A phenylalanine on a helix near the N terminus of the target, an ArsR family transcriptional regulator from Bacillaceae, meets both helices of a 65-residue starting minibinder. All structures and binding outcomes here are computed, and none has been tested experimentally.

Target sequence: MLKKTTAKSLHPYNQLFKMLNDPNRLRILLYLKNEELCVCNLMSLLDMSQPAVSQQLKKLREASLINMRRQNQWKFYRLNDNFPYLDLLMKILNELPDISHEIDALTADGTRVVCTVMER

Starting binder: SPLEPALRWIKREAAAAEERLRELQEAGDPAYADEIEDLIDDIEMMKIMIKVLEEMVEEERARSQ

Co-folded model of the target and the binder:
């Protein structure tokens, strides 16, 4: 946290930029840019354990960057359409390399299908 | 517009980070290698944020005509 008066008045921007400077949180946001995903998808994409992914999702939800919805026993995550700085966030994400091909690889691996089947 | 103060703030942070990076690279001490890599990544992210904020400020000015 910066101790400058200007830093305090800019706290929401500072908070957003700090959230984006974590590689795992940034990758989560890049995956969710175009698609809604469940925890098991994110575990495979990030090569992380469920508790580790859930911890990052909690931080993103607490910052209001993502929302969760339930379908049956599954939790699905998406970008928060009501995030106050959504236009800024989307413009930043669109400047970064497109990693959506990694999601396509997950579909070919069959991991994506597991979450979809359990949605029933 | 709150975008112009945010842009000035991030430009100052990027300049400070670039100065720190130069200092560490000039020191030439391998102990700083991890900090150097972190600074490079931070500066790259800040440059993207600056580009985006500059474009958004320009769009606001054009609409205020």
């Amino acid at each position: 946290m910066l101790k400058k008066t200007t830093a305090k008045s800019l706290h929401p921007y500072n908070q957003l930029f700090k959230m984006l400077n974590d590689p795992n949180r940034l990758r989560i946001l890049l995956y969710l840019k175009n698609e809604e995903l469940c925890v098991c998808n994110l575990m495979s994409l990030l090569d992380m354990s469920q508790p580790a992914v859930s911890q990052q999702l909690k931080k993103l939800r607490e910052a209001s960057l993502i929302n969760m919805r339930r379908q049956n026993q599954w939790k699905f995550y998406r970008l928060n359409d009501n995030f106050p700085y959504l236009d800024l966030l989307m413009k930043i994400l669109n400047e970064l390399p497109d990693i959506s091909h990694e999601i396509d690889a997950l579909t070919a691996d069959g991991t994506r299908v597991v979450c979809t089947v359990m949605e029933r | 517009s709150p975008l112009e103060p945010a842009l000035r703030w991030i430009k100052r942070e990027a300049a400070a980070a670039e100065e720190r990076l130069r200092e560490l690279q000039e020191a030439g001490d391998p102990a700083y290698a991890d900090e150097i890599e972190d600074l490079i990544d931070d500066i790259e992210m800040m440059k993207i944020m600056i580009k985006v904020l500059e474009e958004m400020v320009e769009e606001e000015r054009a609409r205020s005509q």

That residue is target Phe17. Binder helix 1 lies against it and target Leu10, Tyr13 and Asn14, while helix 2 also covers the target stretch from Leu88 to Leu96. Each step mutates the template, meaning the best design so far.

## Step 1: positions 12 and 51

The mutations are p.Arg12His, at a helix 1 position with no lasting target contact, and p.Lys51Arg, at a helix 2 lysine salt-bridged to target Glu95. Model output for the pair: impaired binding to the target. His12 also makes no lasting contact, and Arg51 only grazes Glu95. Positive charge alone may not preserve the bridge, though neither mutation is isolated.

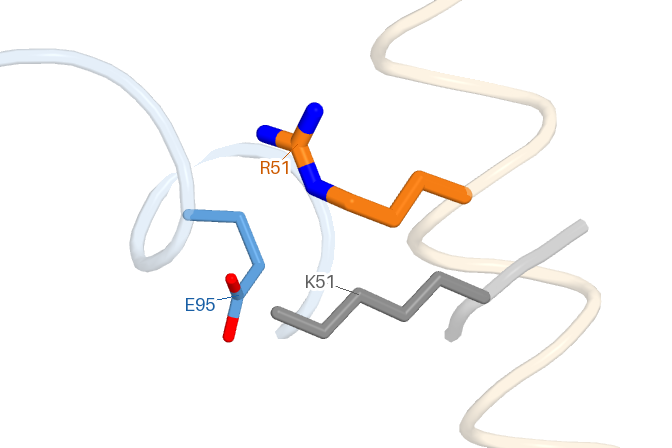
Close-up of p.Lys51Arg with target Glu95, showing the old side chain in gray, the new in orange and the target in blue. Here and below, any dashes link polar atoms that lie close in one sampled model; the discussion ignores those that don't recur across predictions.

## Step 2: positions 13 and 49

Binder Glu13 has no steady partner, while Met49 rests against target Phe17, Leu20 and Ile92. Put simply, p.Glu13Trp with p.Met49Val is predicted to make this binder stick less tightly. Trp13 reaches target Phe17 and Lys18, and contacts appear elsewhere, but Val49 loses Leu20. The shorter, branched valine may leave a gap that these gains cannot offset.

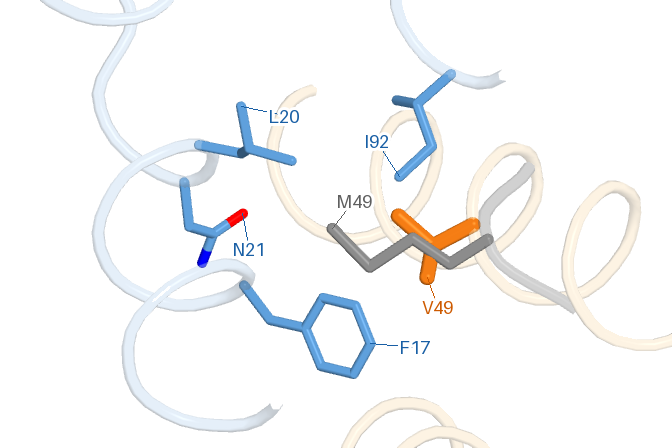
Close-up of p.Met49Val with target Phe17, Leu20, Asn21 and Ile92.

## Step 3: positions 12 and 53

Here p.Arg12Lys, away from the interface, accompanies p.Leu53His, which replaces a leucine touching target Leu88. Relative to the template, the pair greatly weakens the predicted association. The binder can no longer be placed reliably. A polar ring in a leucine-to-leucine contact is a plausible but unproven cause.

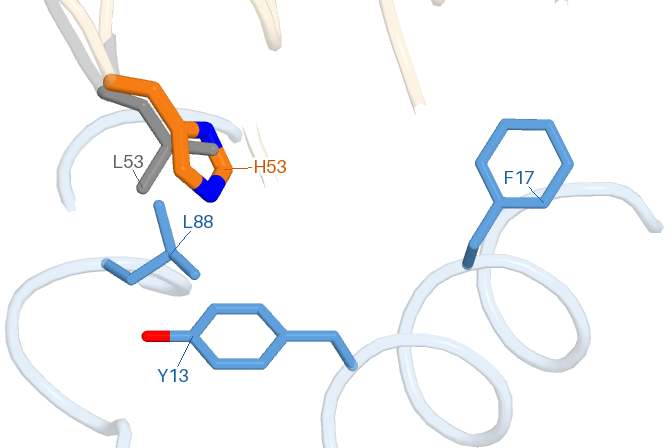
Close-up of p.Leu53His with target Tyr13, Phe17 and Leu88.

## Step 4: position 45

Logged p.Met45Leu, at a helix 2 methionine that contacts target Leu26 and Leu96. Predicted affinity for the target: improved. Leu45 sits against target Phe17, Leu20 and Asn21 instead, while binder Ile10 leaves Phe17. The compact, less flexible leucine probably fits this largely nonpolar patch better. This variant becomes the template.

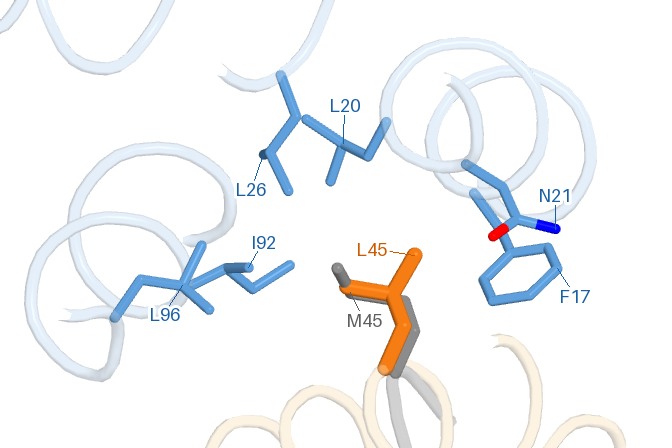
Close-up of p.Met45Leu with target Phe17, Leu20, Asn21, Leu26 and Leu96.

## Step 5: position 9

Trp9 on binder helix 1 spans target Leu10, Tyr13 and Asn14. Adding p.Trp9Leu should, by prediction, make binding much weaker. Leu9 keeps Asn14 and picks up target His11, but loses Leu10 and Tyr13. In this template, helix 1 seems to depend on the broad indole ring to cover them.

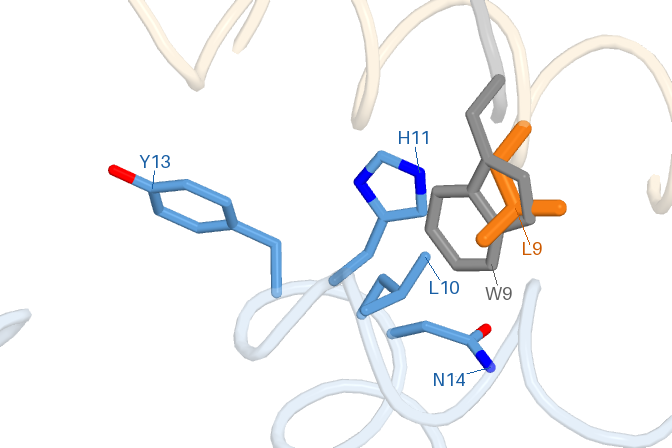
Close-up of p.Trp9Leu with target Leu10, His11, Tyr13 and Asn14.

## Step 6: positions 51 and 52

The mutations p.Lys51Tyr and p.Val52Trp replace the partner of target Glu95 and a valine nestled among target Leu88, Lys91 and Ile92. The modelled interface afterward is plausibly far less stable. No dependable binding arrangement emerges. Lost charge pairing and crowding by tryptophan could both contribute.

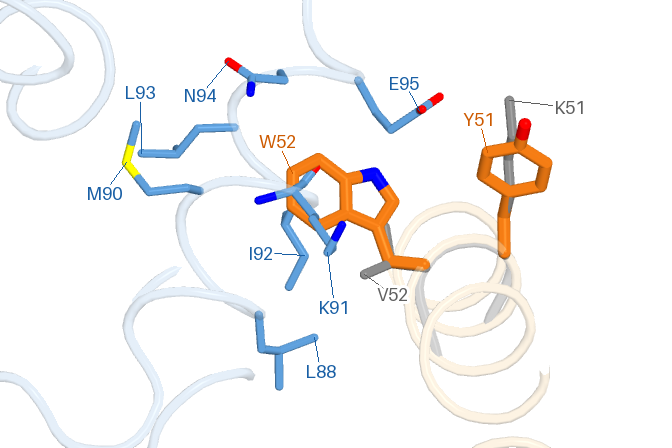
Close-up of p.Val52Trp and p.Lys51Tyr, laid onto the template's pose, with target Leu88, Lys91, Ile92 and Glu95.

## Step 7: position 46

Met46 on binder helix 2 leans on target Phe17. Model output for p.Met46Leu: impaired binding to the target. Leu46 touches the same ring, so the contacts do not explain the decline.

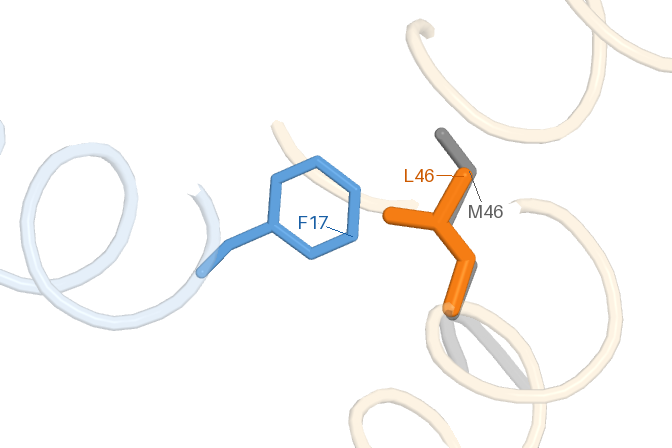
Close-up of p.Met46Leu with target Phe17.

## Step 8: positions 45 and 59

Binder Leu45 contacts target Phe17, Leu20 and Asn21, and binder Glu59 forms a salt bridge with target Lys91. Put simply, p.Leu45Phe with p.Glu59Gln is expected to make this binder stick far less tightly. Its position on the target becomes uncertain. The pair adds bulk to a packed patch and removes a favorable charge, and either might be costly.

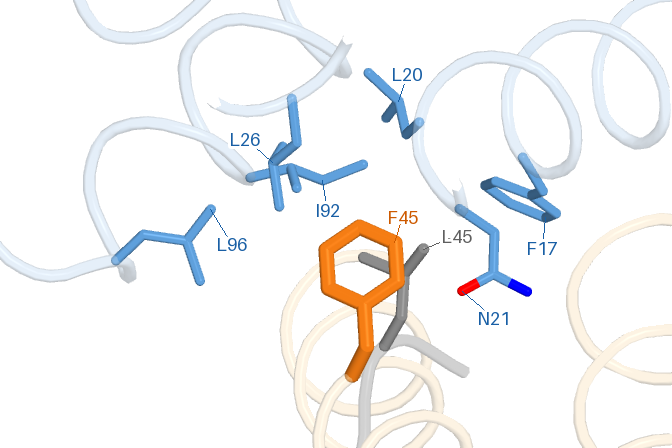
Close-up of p.Leu45Phe with target Phe17, Leu20, Asn21, Leu26, Ile92 and Leu96.

## Step 9: position 6

The mutation p.Ala6Ile enlarges a helix 1 alanine lying against target Tyr13. Relative to the template, it sharply weakens the computed association. There is no trustworthy pose to inspect, but alanine may allow a close approach to the tyrosine that isoleucine blocks.

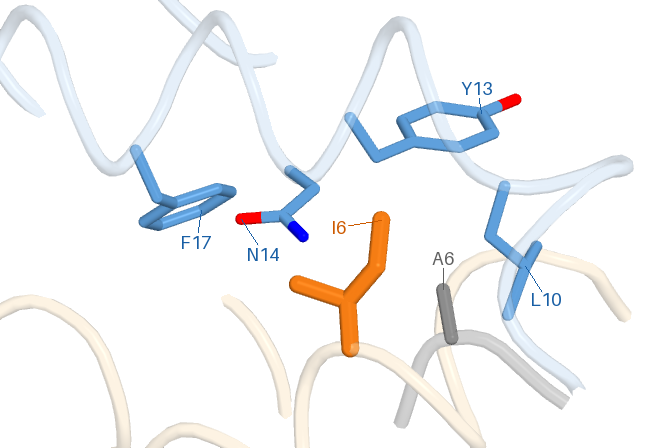
Close-up of p.Ala6Ile with target Leu10, Tyr13, Asn14 and Phe17.

## Step 10: positions 51 and 53

Logged p.Lys51Tyr and p.Leu53Tyr, at the partners of target Glu95 and Leu88, respectively. Predicted affinity for the target: much worse. The complex is too uncertain to assign contacts. Tyrosine cannot supply lysine's charge and may be too large for the leucine's place.

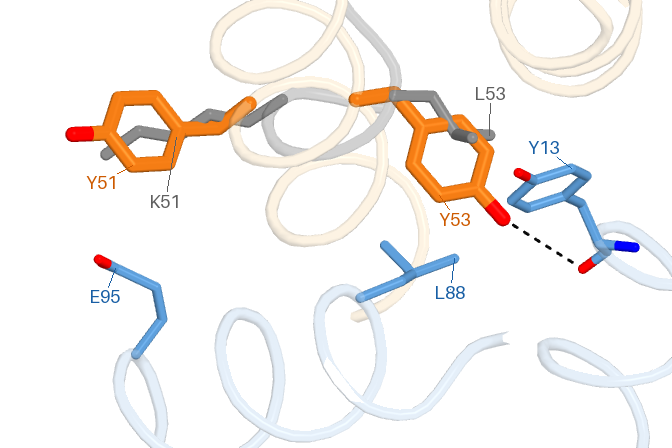
Close-up of p.Leu53Tyr and p.Lys51Tyr with target Tyr13, Leu88 and Glu95.

## Step 11: position 51

Now p.Lys51Tyr comes alone, replacing the lysine paired with target Glu95. Adding it to the binder is expected to make binding much weaker. Tyr51 still lies against Glu95, but the salt bridge is gone, suggesting that the charge pair matters more than mere contact. This mutation could suffice to explain steps 6 and 10, leaving the effects of its companions there unknown.

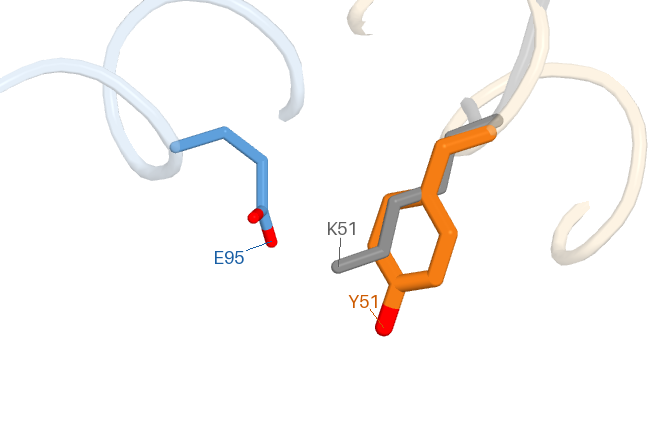
Close-up of p.Lys51Tyr with target Glu95.

## Step 12: positions 42 and 56

On binder helix 2, Asp42 hydrogen-bonds to target Asn21, and Met56 covers target Leu88 and Lys91. The modelled interface after p.Asp42His and p.Met56Leu is plausibly far less stable. His42 keeps the hydrogen bond and meets target Pro23, while Leu56 loses Leu88. The binder shifts: its Trp9 and Ile10 now reach Asn21, and its Leu45 lets go of target Leu20 and Asn21. That displacement may be the cost, though it cannot be assigned to either mutation.

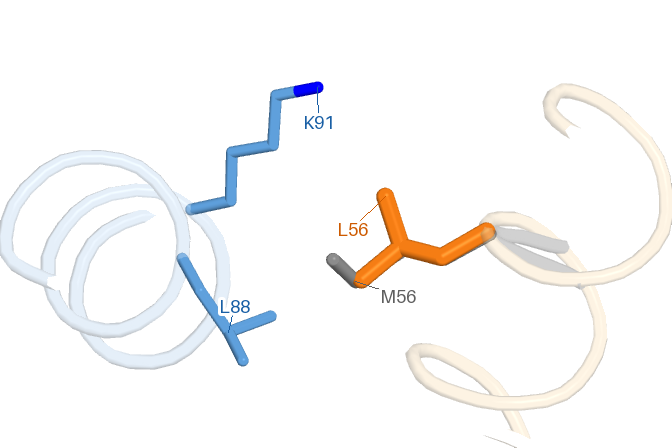
Close-up of p.Met56Leu, with the old binder laid onto the new pose, beside target Leu88 and Lys91.

## Step 13: positions 45 and 48

This step combines p.Leu45Phe, beside target Phe17, Leu20 and Asn21, with p.Ile48Lys, at an isoleucine touching target Ile92, Glu95 and Leu96. Model output for the pair: severely impaired binding. No reliable placement is found. Despite the nearby glutamate, lysine may be a poor match for the nonpolar Ile92 and Leu96, but its effect is entangled with that of the phenylalanine.

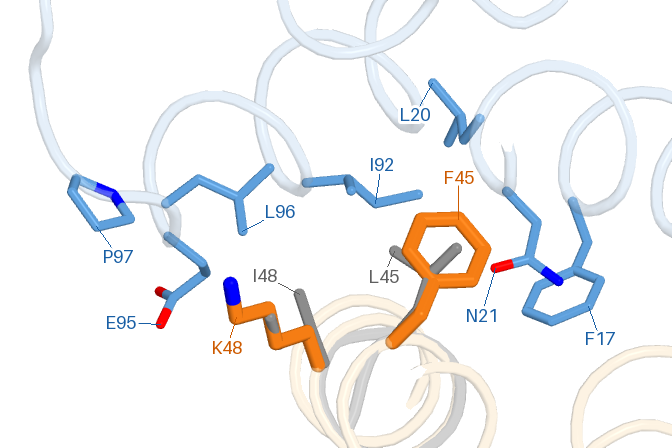
Close-up of p.Leu45Phe and p.Ile48Lys, laid onto the template's pose, with target Phe17, Leu20, Ile92, Glu95 and Leu96.

## Step 14: position 45

Here p.Leu45Phe alone replaces the leucine against target Phe17, Leu20 and Asn21. Put simply, it is predicted to make this binder stick far less tightly. Phe45 keeps Phe17 and Leu20, loses Asn21, and reaches target Leu26 and Ile92. Since leucine outperforms both methionine and phenylalanine, shape probably counts for more than reach. This mutation could also account for steps 8 and 13.

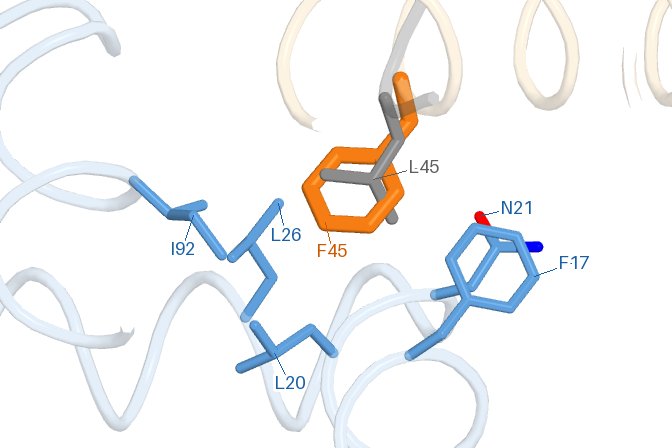
Close-up of p.Leu45Phe with target Phe17, Leu20, Asn21, Leu26 and Ile92.

## Step 15: position 5

Pro5, early in binder helix 1, just brushes target Leu10. Relative to the template, p.Pro5Ile greatly weakens the predicted association. Ile5 makes fuller contact with Leu10, so the contacts offer no explanation. Proline may help set the shape of the helix's first turn.

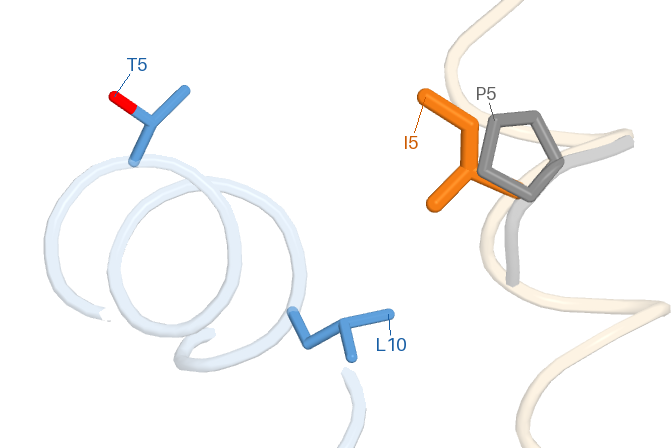
Close-up of p.Pro5Ile with target Thr5 and Leu10.

## Step 16: positions 2 and 9

Logged p.Pro2Ile, at a proline skimming target Tyr13, and p.Trp9Phe, at the tryptophan across target Leu10, Tyr13 and Asn14. Computed affinity for the target: much worse. Ile2 settles on Tyr13, but Phe9 retains only Asn14. As in step 5, position 9 loses Leu10 and Tyr13, a possible shared cause.

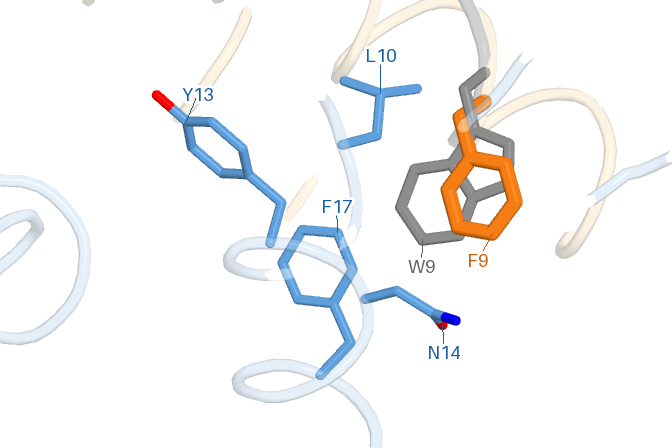
Close-up of p.Trp9Phe with target Leu10, Tyr13, Asn14 and Phe17.

## Step 17: position 3

Leu3 on binder helix 1 rests on target Tyr13. Adding p.Leu3Tyr is expected to make binding weaker. Tyr3 keeps that partner and gains no other, leaving the decline unexplained by the contacts.

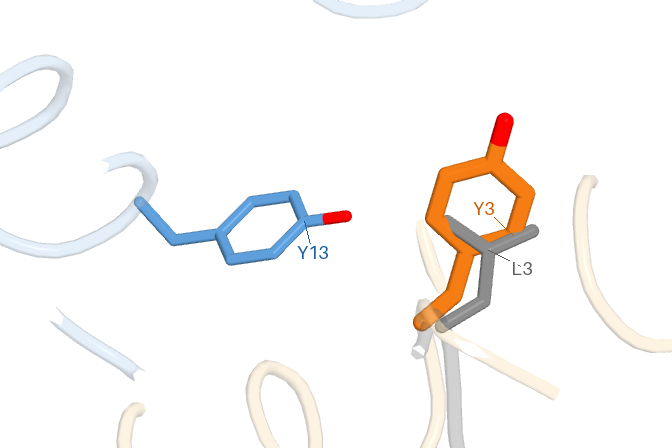
Close-up of p.Leu3Tyr with target Tyr13.

## Step 18: positions 42 and 46

The mutations p.Asp42Ser and p.Met46Leu alter the hydrogen-bond partner of target Asn21 and a methionine on target Phe17. The modelled interface afterward is plausibly more stable. Both contacts persist. Because p.Met46Leu alone is unfavorable on the same template, the gain appears to need Ser42, whether by itself or through the combination. A small, neutral hydroxyl may hold Asn21 without the cost of partly burying a charge. Both mutations join Leu45 in the template.

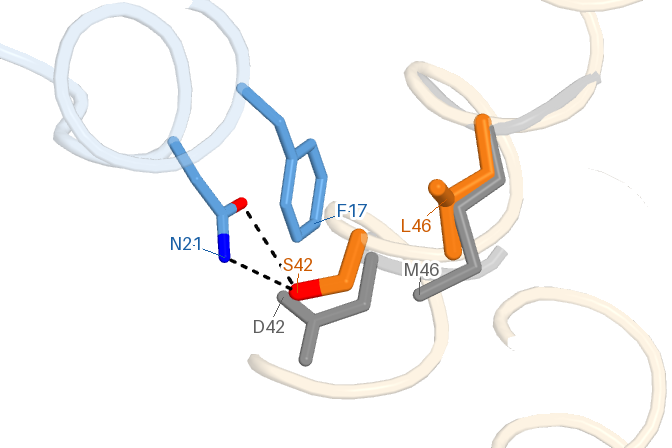
Close-up of p.Asp42Ser and p.Met46Leu with target Phe17 and Asn21.

## Step 19: positions 2 and 9

In this template, binder Pro2 hardly reaches target Tyr13, and binder Trp9 lies on target Leu10 and Asn14. Model output for p.Pro2Glu with p.Trp9Leu: improved binding to the target. Glu2 rests against Tyr13 and hydrogen-bonds to it, while binder Leu3 releases it. Binder Leu9 and Pro5 both contact Leu10.

The new hydrogen bond may anchor helix 1 so that a smaller residue suffices at position 9. However, positions 42 and 46 also differ from step 5, so Glu2 cannot take sole credit. Both mutations are kept.

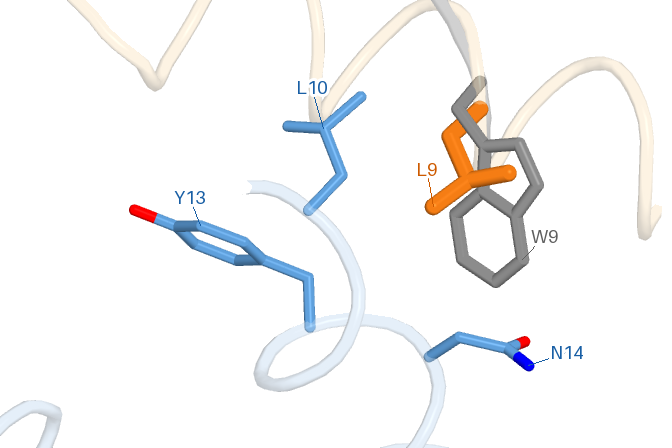
Close-up of p.Trp9Leu with target Leu10, Tyr13 and Asn14.

## The resulting design

The best design carries p.Pro2Glu, p.Trp9Leu, p.Asp42Ser, p.Met45Leu and p.Met46Leu. It is predicted to bind far better than the starting binder, and its interface is modelled with confidence.

Final binder: SELEPALRLIKREAAAAEERLRELQEAGDPAYADEIEDLIDSIELLKIMIKVLEEMVEEERARSQ

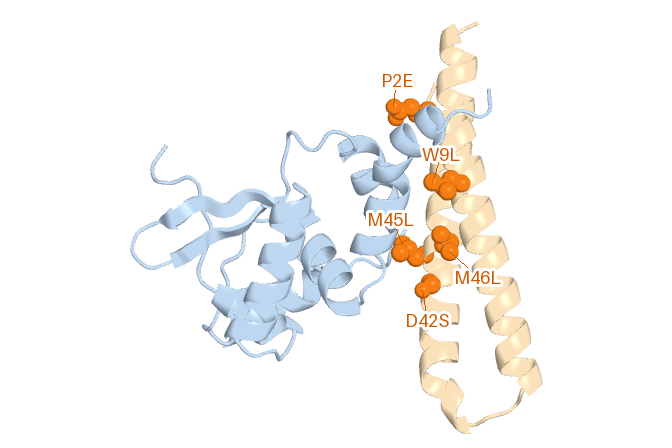
The whole final complex, with the target in pale blue, the binder in pale orange and side chains that differ from the start as orange spheres.

## What this target wants

The predictions favor medium-sized nonpolar side chains along binder helix 2. Leu45, Leu46 and Met49 gather around target Phe17, while binder Ile48, Val52, Leu53 and Met56 cover the surface formed by target Leu88, Lys91, Ile92 and Leu96. Leucine at 45 has the most direct support, and leucine at 46 is favored only alongside Ser42.

Polar contacts border this core. Binder Ser42 hydrogen-bonds to target Asn21, and binder Lys51 and Glu59 form salt bridges with target Glu95 and Lys91, respectively. Of the two bridges, the evidence is stronger for keeping Lys51.

On helix 1, the predictions favor a small Ala6 and a hydrogen-bonding Glu2 against target Tyr13, with binder Pro5 and Leu9 against target Leu10. Position 9 depends on context: leucine is favored in the company of Glu2, Ser42 and Leu46, while tryptophan does far better without them.

The predictions argue against aromatic rings at binder positions 3, 45 and 51, and against isoleucine at 5 or 6. Paired mutations add more tentative warnings against a charge at 48, a shorter side chain at 49, and rings at 52 or 53. Across this site, modelled binding seems to reward fit more than added bulk or extra contacts.